# Point mutations in a minibinder against the ATP synthase epsilon chain

The starting design is a 92-residue minibinder that lays two helices and their connecting loop across a surface made mostly of beta strands. That surface belongs to the target, the ATP synthase epsilon chain from Planctomycetota. All structures, and all effects of mutations on binding, are computed rather than measured.

Target sequence: MPELQCIVVTPEKTLLDEQVDFVALPLYDGELGVLPGHAPMIGRLGAGELRMRIGNDVVRYYVEGGFVEVLDNVVSLVTTHAVSADELEVDEVEEELKSALAQKADSEELLEKRTREVTAARAKLRTALRAHR

Starting binder sequence: SAIEMAKRFTRIVLKRFPELASKVFIVLARRYGITGEMEILKDTDELVILRIRAGGDTAVLYIYRYPDHTIFELYVSQGGRKEKVVEVVQPR

The two are predicted to dock like this:
Amino acid sequence: MPELQCIVVTPEKTLLDEQVDFVALPLYDGELGVLPGHAPMIGRLGAGELRMRIGNDVVRYYVEGGFVEVLDNVVSLVTTHAVSADELEVDEVEEELKSALAQKADSEELLEKRTREVTAARAKLRTALRAHR
Amino acid sequence: SAIEMAKRFTRIVLKRFPELASKVFIVLARRYGITGEMEILKDTDELVILRIRAGGDTAVLYIYRYPDHTIFELYVSQGGRKEKVVEVVQPR
């Protein structure tokens, strides 16, 4: 019976290459669940949780940007930044969120930067909280 | 087709995230069944050549760096037939 293969690469390395039962993808415009037999697609990644099920285990990564290809039961994430959710510390991410919210945004560029950092910090915090429950 | 989609994905990544060139090259080569280790044949400021081999099949990535642009060329050789499967020109 064919399984999904999930491959995650960053500029520095191949971070993950696993057989999995299910992948939840943090697309730019929402979450997409992928099971074996999913139709071919290319998506743009947002900042959020990549979640995989391997038997009874759930594996979580925070990913930030990039693209994903779903094709012939292979899910290939090519992302600019990824970190295991187990390596996220809730207190540190909470401080990151507070710092992002405190930024002054008196230009369109600064507002866009603040918005991106707040969005990323919130996504990172949600990922960390789910992983440490 | 599956291969044409994989080529499209590769072009999108190279245009947006050229720093991922060697990694998306591995992903594309795997679509052709070419899963060997990546070898560095040349690595200079002006030209990078990477190769993956599996049996008699090969995939090669050329990265040509010019002052105002970079050219990525990917070739696959299978069954004695060589094909340029992807070409991307990226301005600097």

From the binder's first helix, Met5, Phe9, Ile12 and Val13 cover a largely nonpolar patch that includes target Ile42, Phe67, Leu71 and Val78. Phe17 and Leu20 extend the contact through the loop. On the second helix, Arg30 and Arg31 form salt bridges with target Asp17 and Glu69, respectively.

(1) The first variant has glutamate in place of Ala2, which rests against target Leu71 at the beginning of the first helix. Predicted affinity decreases sharply, and the starting design is retained. No reliable bound arrangement emerges. A plausible reason is that a longer, charged side chain sits poorly against the nonpolar leucine, with the acidic target Asp72 close by.

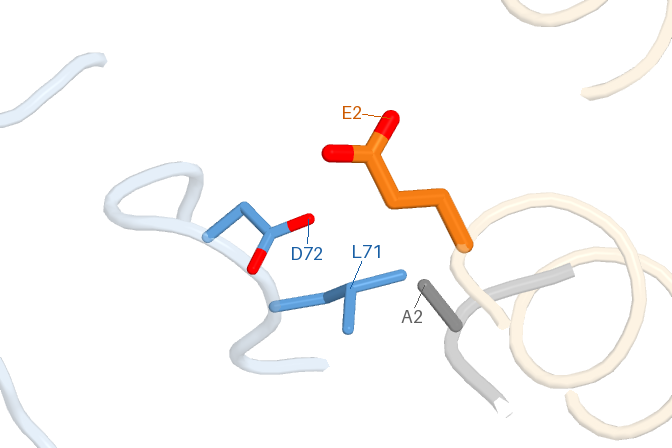
Glutamate in place of Ala2 beside target Leu71 and Asp72, with the old side chain in gray, the new one in orange and target residues in blue. These views use one predicted model apiece and draw its polar contacts as dashes; the discussion ignores those that don't recur across predictions.

(2) Three mutations in the first helix come together: glycine in place of Ala2, valine in place of Ile12 and glutamate in place of Arg16. Ala2 touches target Leu71, Ile12 touches target Ile42 and Phe67, and Arg16 lies on target Phe67 near the like charge of target Arg44. The result is a large predicted gain, and this becomes the best design so far. Gly2 only grazes the leucine, Val12 keeps just the phenylalanine contact, and Glu16 stays on that ring while forming a salt bridge with target Arg44. Binder Arg8 also reaches target Ile42, and Met5 leaves target Leu71. Relief of charge repulsion is a likely contributor, although none of the three mutations is tested alone.

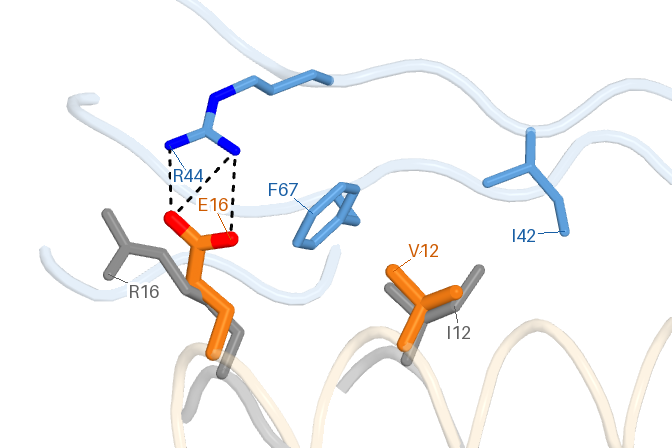
Glutamate in place of Arg16 and valine in place of Ile12, with target Ile42, Arg44 and Phe67.

(3) This variant carries leucine in place of Arg31, the second-helix residue that pairs with target Glu69, lies against target Leu71 and hydrogen bonds to its backbone. It is predicted to bind far more weakly than the best design so far. The binder can no longer be placed with confidence. Leucine can supply neither the salt bridge nor the hydrogen bond, which suggests that nonpolar contact alone is insufficient here.

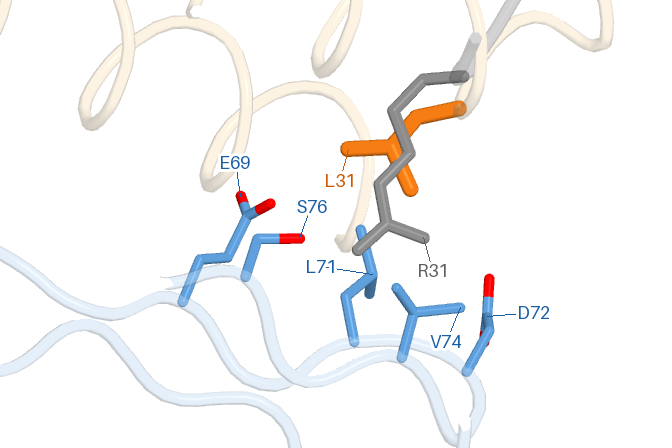
Leucine in place of Arg31, with target Glu69, Leu71, Asp72, Val74 and Ser76.

(4) Tryptophan is put in place of Phe9, which reaches from the first helix to target Ile42, Phe67, Val68, Glu69 and Val78. The mutation is predicted to be severely damaging. No dependable model of the complex results, but the many neighbors of the original ring suggest a close fit with little room for the larger indole.

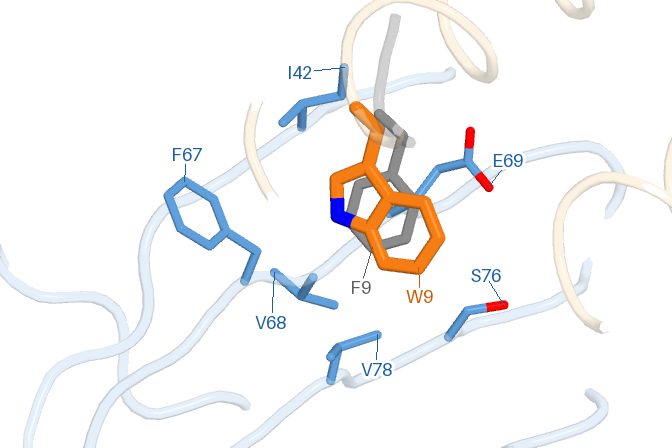
Tryptophan in place of Phe9, among target Ile42, Phe67, Val68, Glu69, Ser76 and Val78.

(5) The next variant combines tyrosine in place of Phe9, threonine in place of Phe17 and tyrosine in place of Arg31. Phe9 occupies the nonpolar patch, Phe17 in the loop touches target Gly66, Phe67 and Thr80, and Arg31 pairs with target Glu69. Together the mutations are predicted to impair binding greatly, and the binder's position becomes uncertain. Loss of the positive charge at position 31 would be consistent with variant 3, but a buried hydroxyl at position 9 or the smaller loop residue could also contribute.

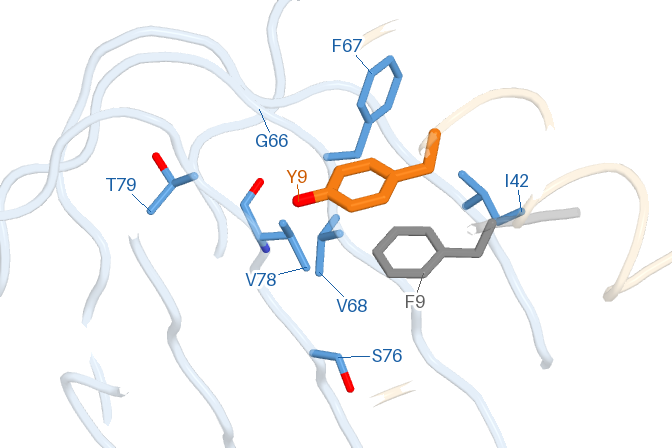
Tyrosine in place of Phe9, laid onto the earlier design's pose, with target Ile42, Gly66, Phe67, Val68, Ser76, Val78 and Thr79.

(6) Methionine in place of Phe17 alters the loop contact with target Gly66, Phe67 and Thr80. Predicted affinity increases, and the mutation is carried forward. Met17 touches only target Phe67, while other binder residues adjust: Met5 regains target Leu71, Leu20 shifts from target Thr10 to Thr80, and Lys23 picks up target Thr10. Phe9 loses target Val78, and the salt bridge from Glu16 to target Arg44 disappears. A flexible side chain may let the binder settle differently, though these contacts do not clearly explain the gain.

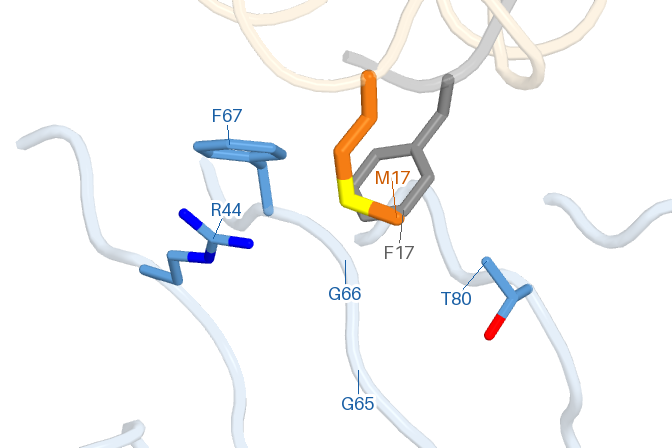
Methionine in place of Phe17, with target Arg44, Gly65, Gly66, Phe67 and Thr80.

(7) Alanine is put in place of Lys23, which lies early in the second helix against target Val9, Thr10, Pro11 and Val78. This variant is predicted to bind more tightly and becomes the best design so far. Ala23 keeps all of those contacts except target Pro11, which now touches binder Leu20 and makes a hydrogen bond through its backbone with binder Ser22. The small side chain probably lets this end of the helix approach the target more closely.

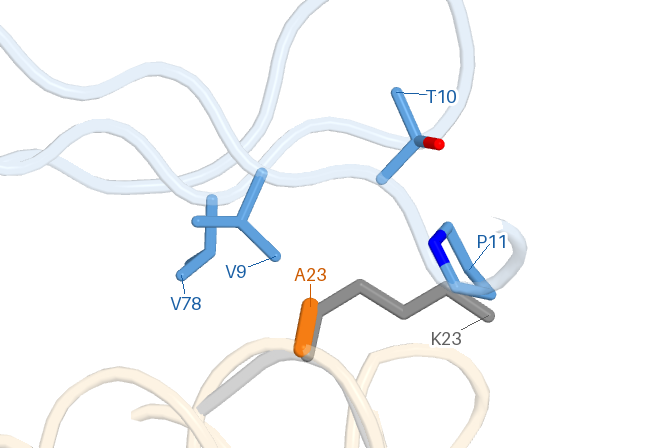
Alanine in place of Lys23, facing target Val9, Thr10, Pro11 and Val78.

(8) In the first helix, leucine is tried in place of Val12, whose one partner is target Phe67. Predicted affinity is essentially unchanged, so valine stays. Leu12 touches the same ring and nothing more, and the extra carbon appears to add little.

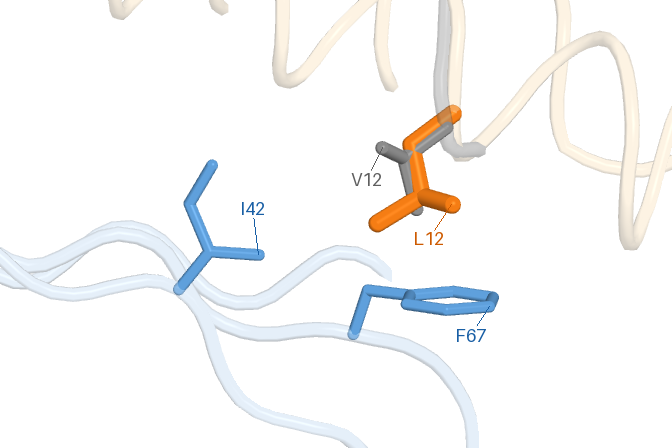
Leucine in place of Val12, with target Ile42 and Phe67.

(9) This variant has isoleucine in place of Ala23, which contacts target Val9, Thr10 and Val78. The outcome is a predicted loss. Ile23 adds target Pro11 and Phe9 regains target Val78, but Leu20 parts from target Pro11 and Thr79, and the Ser22 hydrogen bond is gone. As with lysine, a larger residue here seems to reach the proline at the expense of its neighbors' contacts.

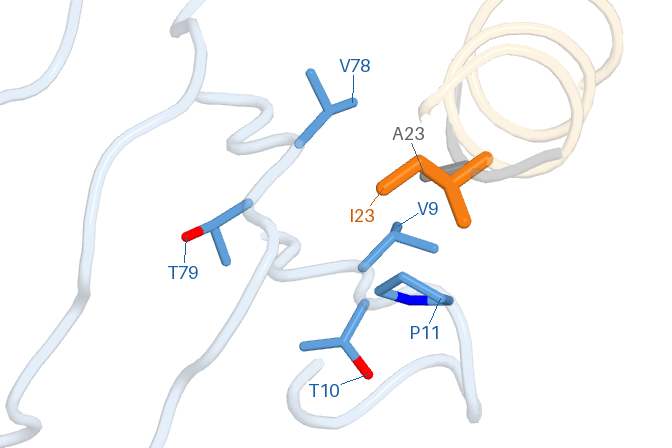
Isoleucine in place of Ala23, with target Val9, Thr10, Pro11, Val78 and Thr79.

(10) Lysine is put in place of Arg31, which at this stage pairs with target Glu69, touches target Leu71 and hydrogen bonds to the target backbone at Leu71 and Val74. The mutation is predicted to be tolerated, without an advantage, and arginine is kept. Lys31 retains only the salt bridge, while Phe9 gains target Val78. Set beside the leucine variant, this points to positive charge as the main requirement at position 31.

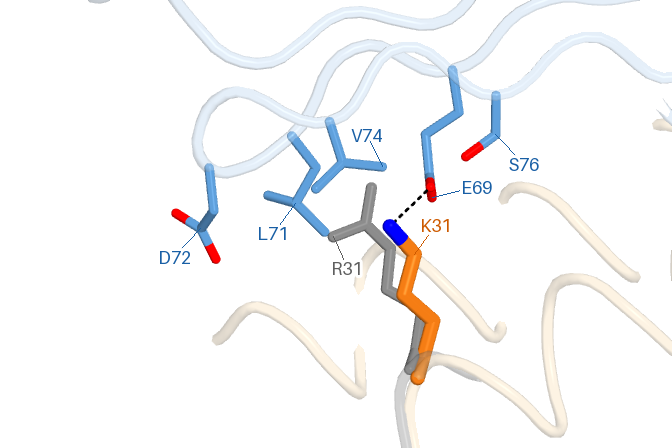
Lysine in place of Arg31, with target Glu69, Leu71, Asp72, Val74 and Ser76.

(11) Glutamate in place of Met5 changes a first-helix residue that spans target Pro40, Met41, Ile42 and Leu71. The variant is predicted to bind about as well as the best design so far, which keeps its methionine. Glu5 touches only target Leu71, so the other three contacts appear to be dispensable.

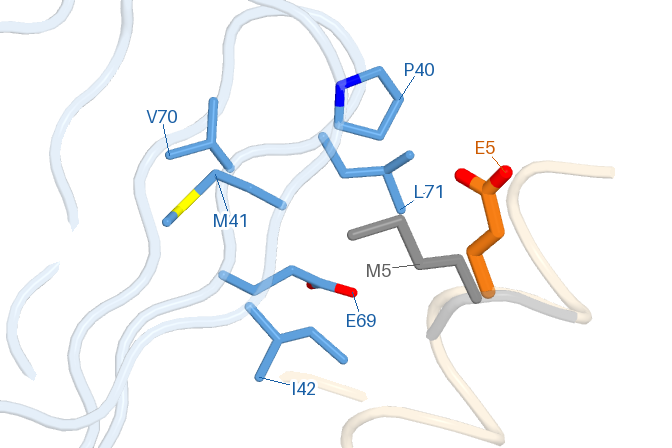
Glutamate in place of Met5, with target Pro40, Met41, Ile42, Glu69, Val70 and Leu71.

(12) Methionine is tried in place of Glu16, which lies on target Phe67 at the end of the first helix. Predicted affinity holds steady, and glutamate remains. Met16 makes the same contact. A negative charge thus seems unnecessary here, and any benefit from this position in variant 2 may have come from removing arginine.

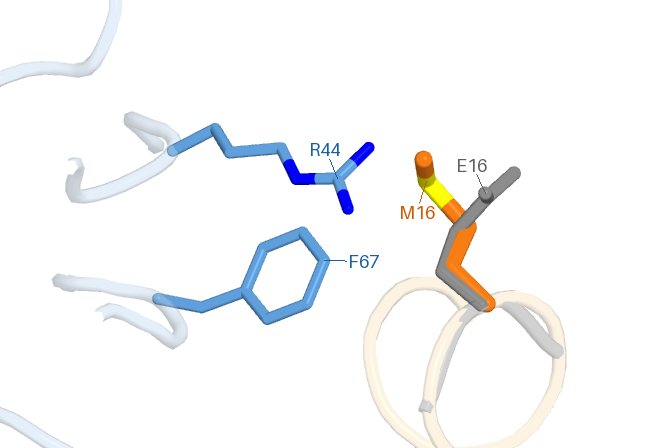
Methionine in place of Glu16, beside target Arg44 and Phe67.

(13) This variant combines glycine in place of Glu16, isoleucine in place of Val24 and glutamate in place of Arg30. Glu16 touches target Phe67; on the second helix, Val24 only brushes target Val78, while Arg30 lies on target Ile7 and pairs with target Asp17. A large predicted loss follows. Ile24 now rests on target Val78, but Gly16 and Glu30 make no consistent contact with the target. Reversing the charge opposite the aspartate is a likely cause, and glycine may also weaken the first helix, but the effects cannot be separated.

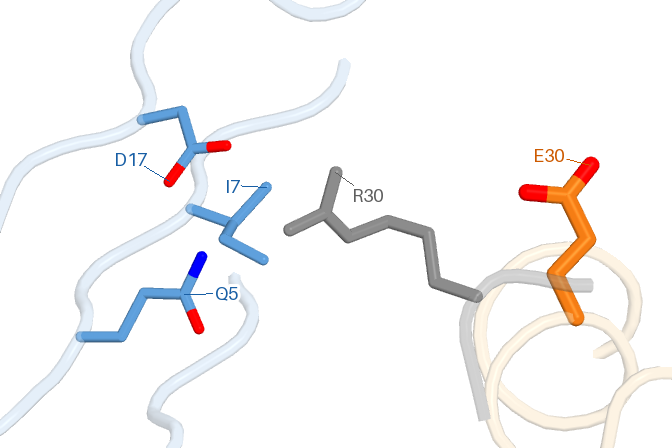
Glutamate in place of Arg30, with target Gln5, Ile7 and Asp17.

(14) Tyrosine is put in place of Met5, over target Pro40, Met41, Ile42 and Leu71. There is no appreciable predicted gain or loss, and the mutation is not adopted. Tyr5 keeps all four contacts and adds a hydrogen bond to the backbone of target Met41. That bond may simply replace one made with water.

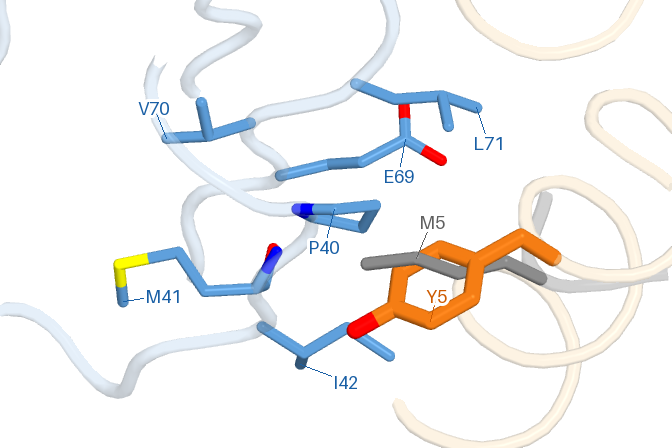
Tyrosine in place of Met5, with target Pro40, Met41, Ile42, Glu69, Val70 and Leu71.

(15) Three mutations are made together: glutamate in place of Ala6, aspartate in place of Glu19 and valine in place of Leu20. Ala6, in the first helix, has marginal contact with target Glu69 and Leu71. In the loop, Glu19 skims target Pro11 and Thr80, and Leu20 sits against target Pro11, Val78, Thr79 and Thr80. Predicted affinity decreases steeply, with no well-defined binding mode. Glu6 could repel target Glu69, and valine may be too short to fill the leucine's space, though neither explanation is tested separately.

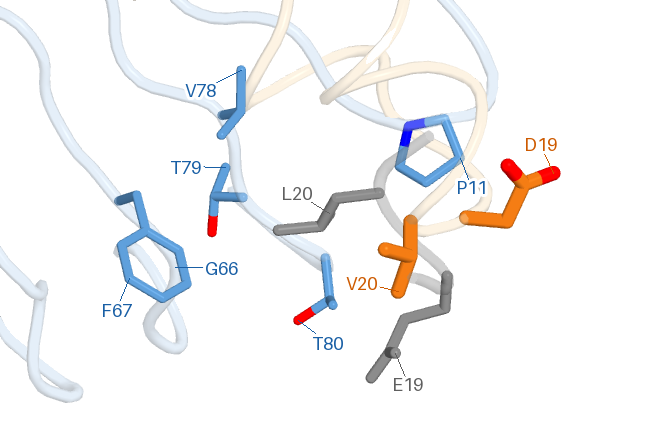
Valine in place of Leu20 and aspartate in place of Glu19, laid onto the earlier design's pose, with target Pro11, Gly66, Phe67, Val78, Thr79 and Thr80.

(16) Arginine in place of Leu20 changes only the loop residue that meets target Pro11, Val78, Thr79 and Thr80. The variant is predicted to bind more weakly. Arg20 keeps target Val78 and Thr80, hydrogen bonding to the latter, but loses the other two. Target Val78 exchanges binder Val13 and Ala23 for Phe9 and Val24, and Met17 gains target Gly66. The long, charged side chain probably disturbs nonpolar packing by more than one hydrogen bond can repay.

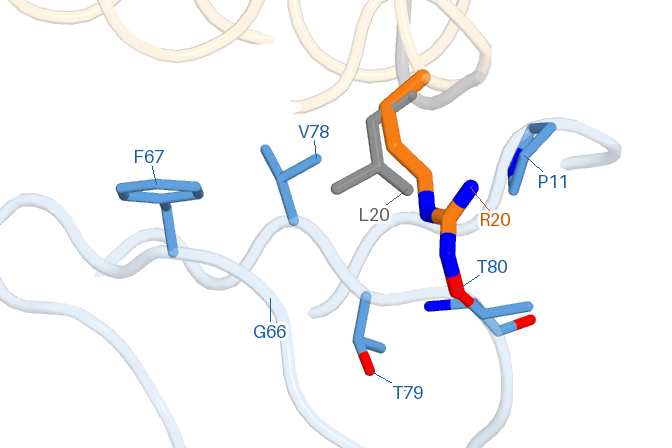
Arginine in place of Leu20, with target Pro11, Gly66, Phe67, Val78, Thr79 and Thr80.

(17) Arginine is tried in place of Phe9, which contacts target Ile42, Phe67, Val68 and Glu69. The mutation is predicted to impair binding severely, leaving no trustworthy placement of the binder. Although target Glu69 offers an opposite charge, burying arginine among nonpolar residues is probably costly. Together with the tryptophan variant, this suggests that the site is sensitive to both size and polarity.

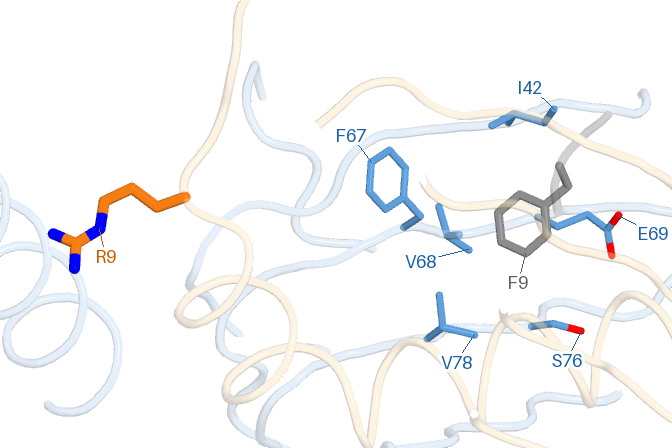
Arginine in place of Phe9, laid onto the earlier design's pose, with target Ile42, Phe67, Val68, Glu69, Ser76 and Val78.

(18) This variant has lysine in place of Met5, the residue covering target Pro40, Met41, Ile42 and Leu71. Predicted affinity stays about level, and methionine is retained. Lys5 touches target Pro40 and Leu71. Acceptance of either charge suggests that this position is partly exposed to solvent.

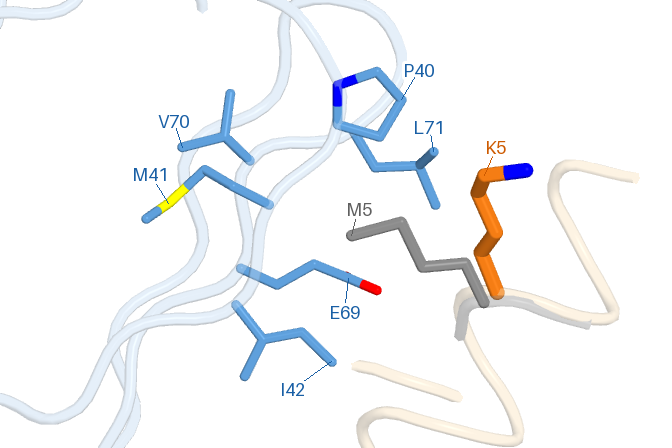
Lysine in place of Met5, with target Pro40, Met41, Ile42, Glu69, Val70 and Leu71.

The best design overall is variant 7, which differs from the start by Gly2, Val12, Glu16, Met17 and Ala23. Its interface is modelled with confidence, and it is predicted to bind far more tightly than the starting design.

Final binder sequence: SGIEMAKRFTRVVLKEMPELASAVFIVLARRYGITGEMEILKDTDELVILRIRAGGDTAVLYIYRYPDHTIFELYVSQGGRKEKVVEVVQPR

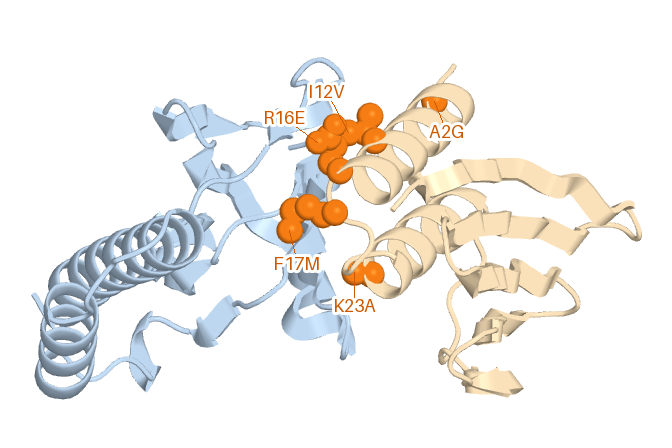
The whole final complex, with the target in pale blue, the binder in pale orange and side chains that differ from the start as orange spheres.

Against this target, the predictions favor a closely fitted nonpolar center with positive charge along one side. Phenylalanine at binder position 9 covers the patch around target Ile42 and Phe67, and leucine at 20 fits between target Pro11 and Val78 to Thr80. Methionine is preferred to phenylalanine at 17, and alanine to lysine or isoleucine at 23. Position 31 needs arginine or lysine opposite target Glu69. Arginine at 30, opposite target Asp17, also appears worth keeping, although that evidence comes from a combined variant.

Position 5 accepts varied side chains, 12 takes valine or leucine, and 16 takes glutamate or methionine. The predictions disfavor glutamate at 2, tryptophan or arginine at 9, arginine at 20, bulk at 23 and loss of the charge at 31. Less certainly, they also disfavor placing like charges next to target Arg44, Asp17 or Glu69.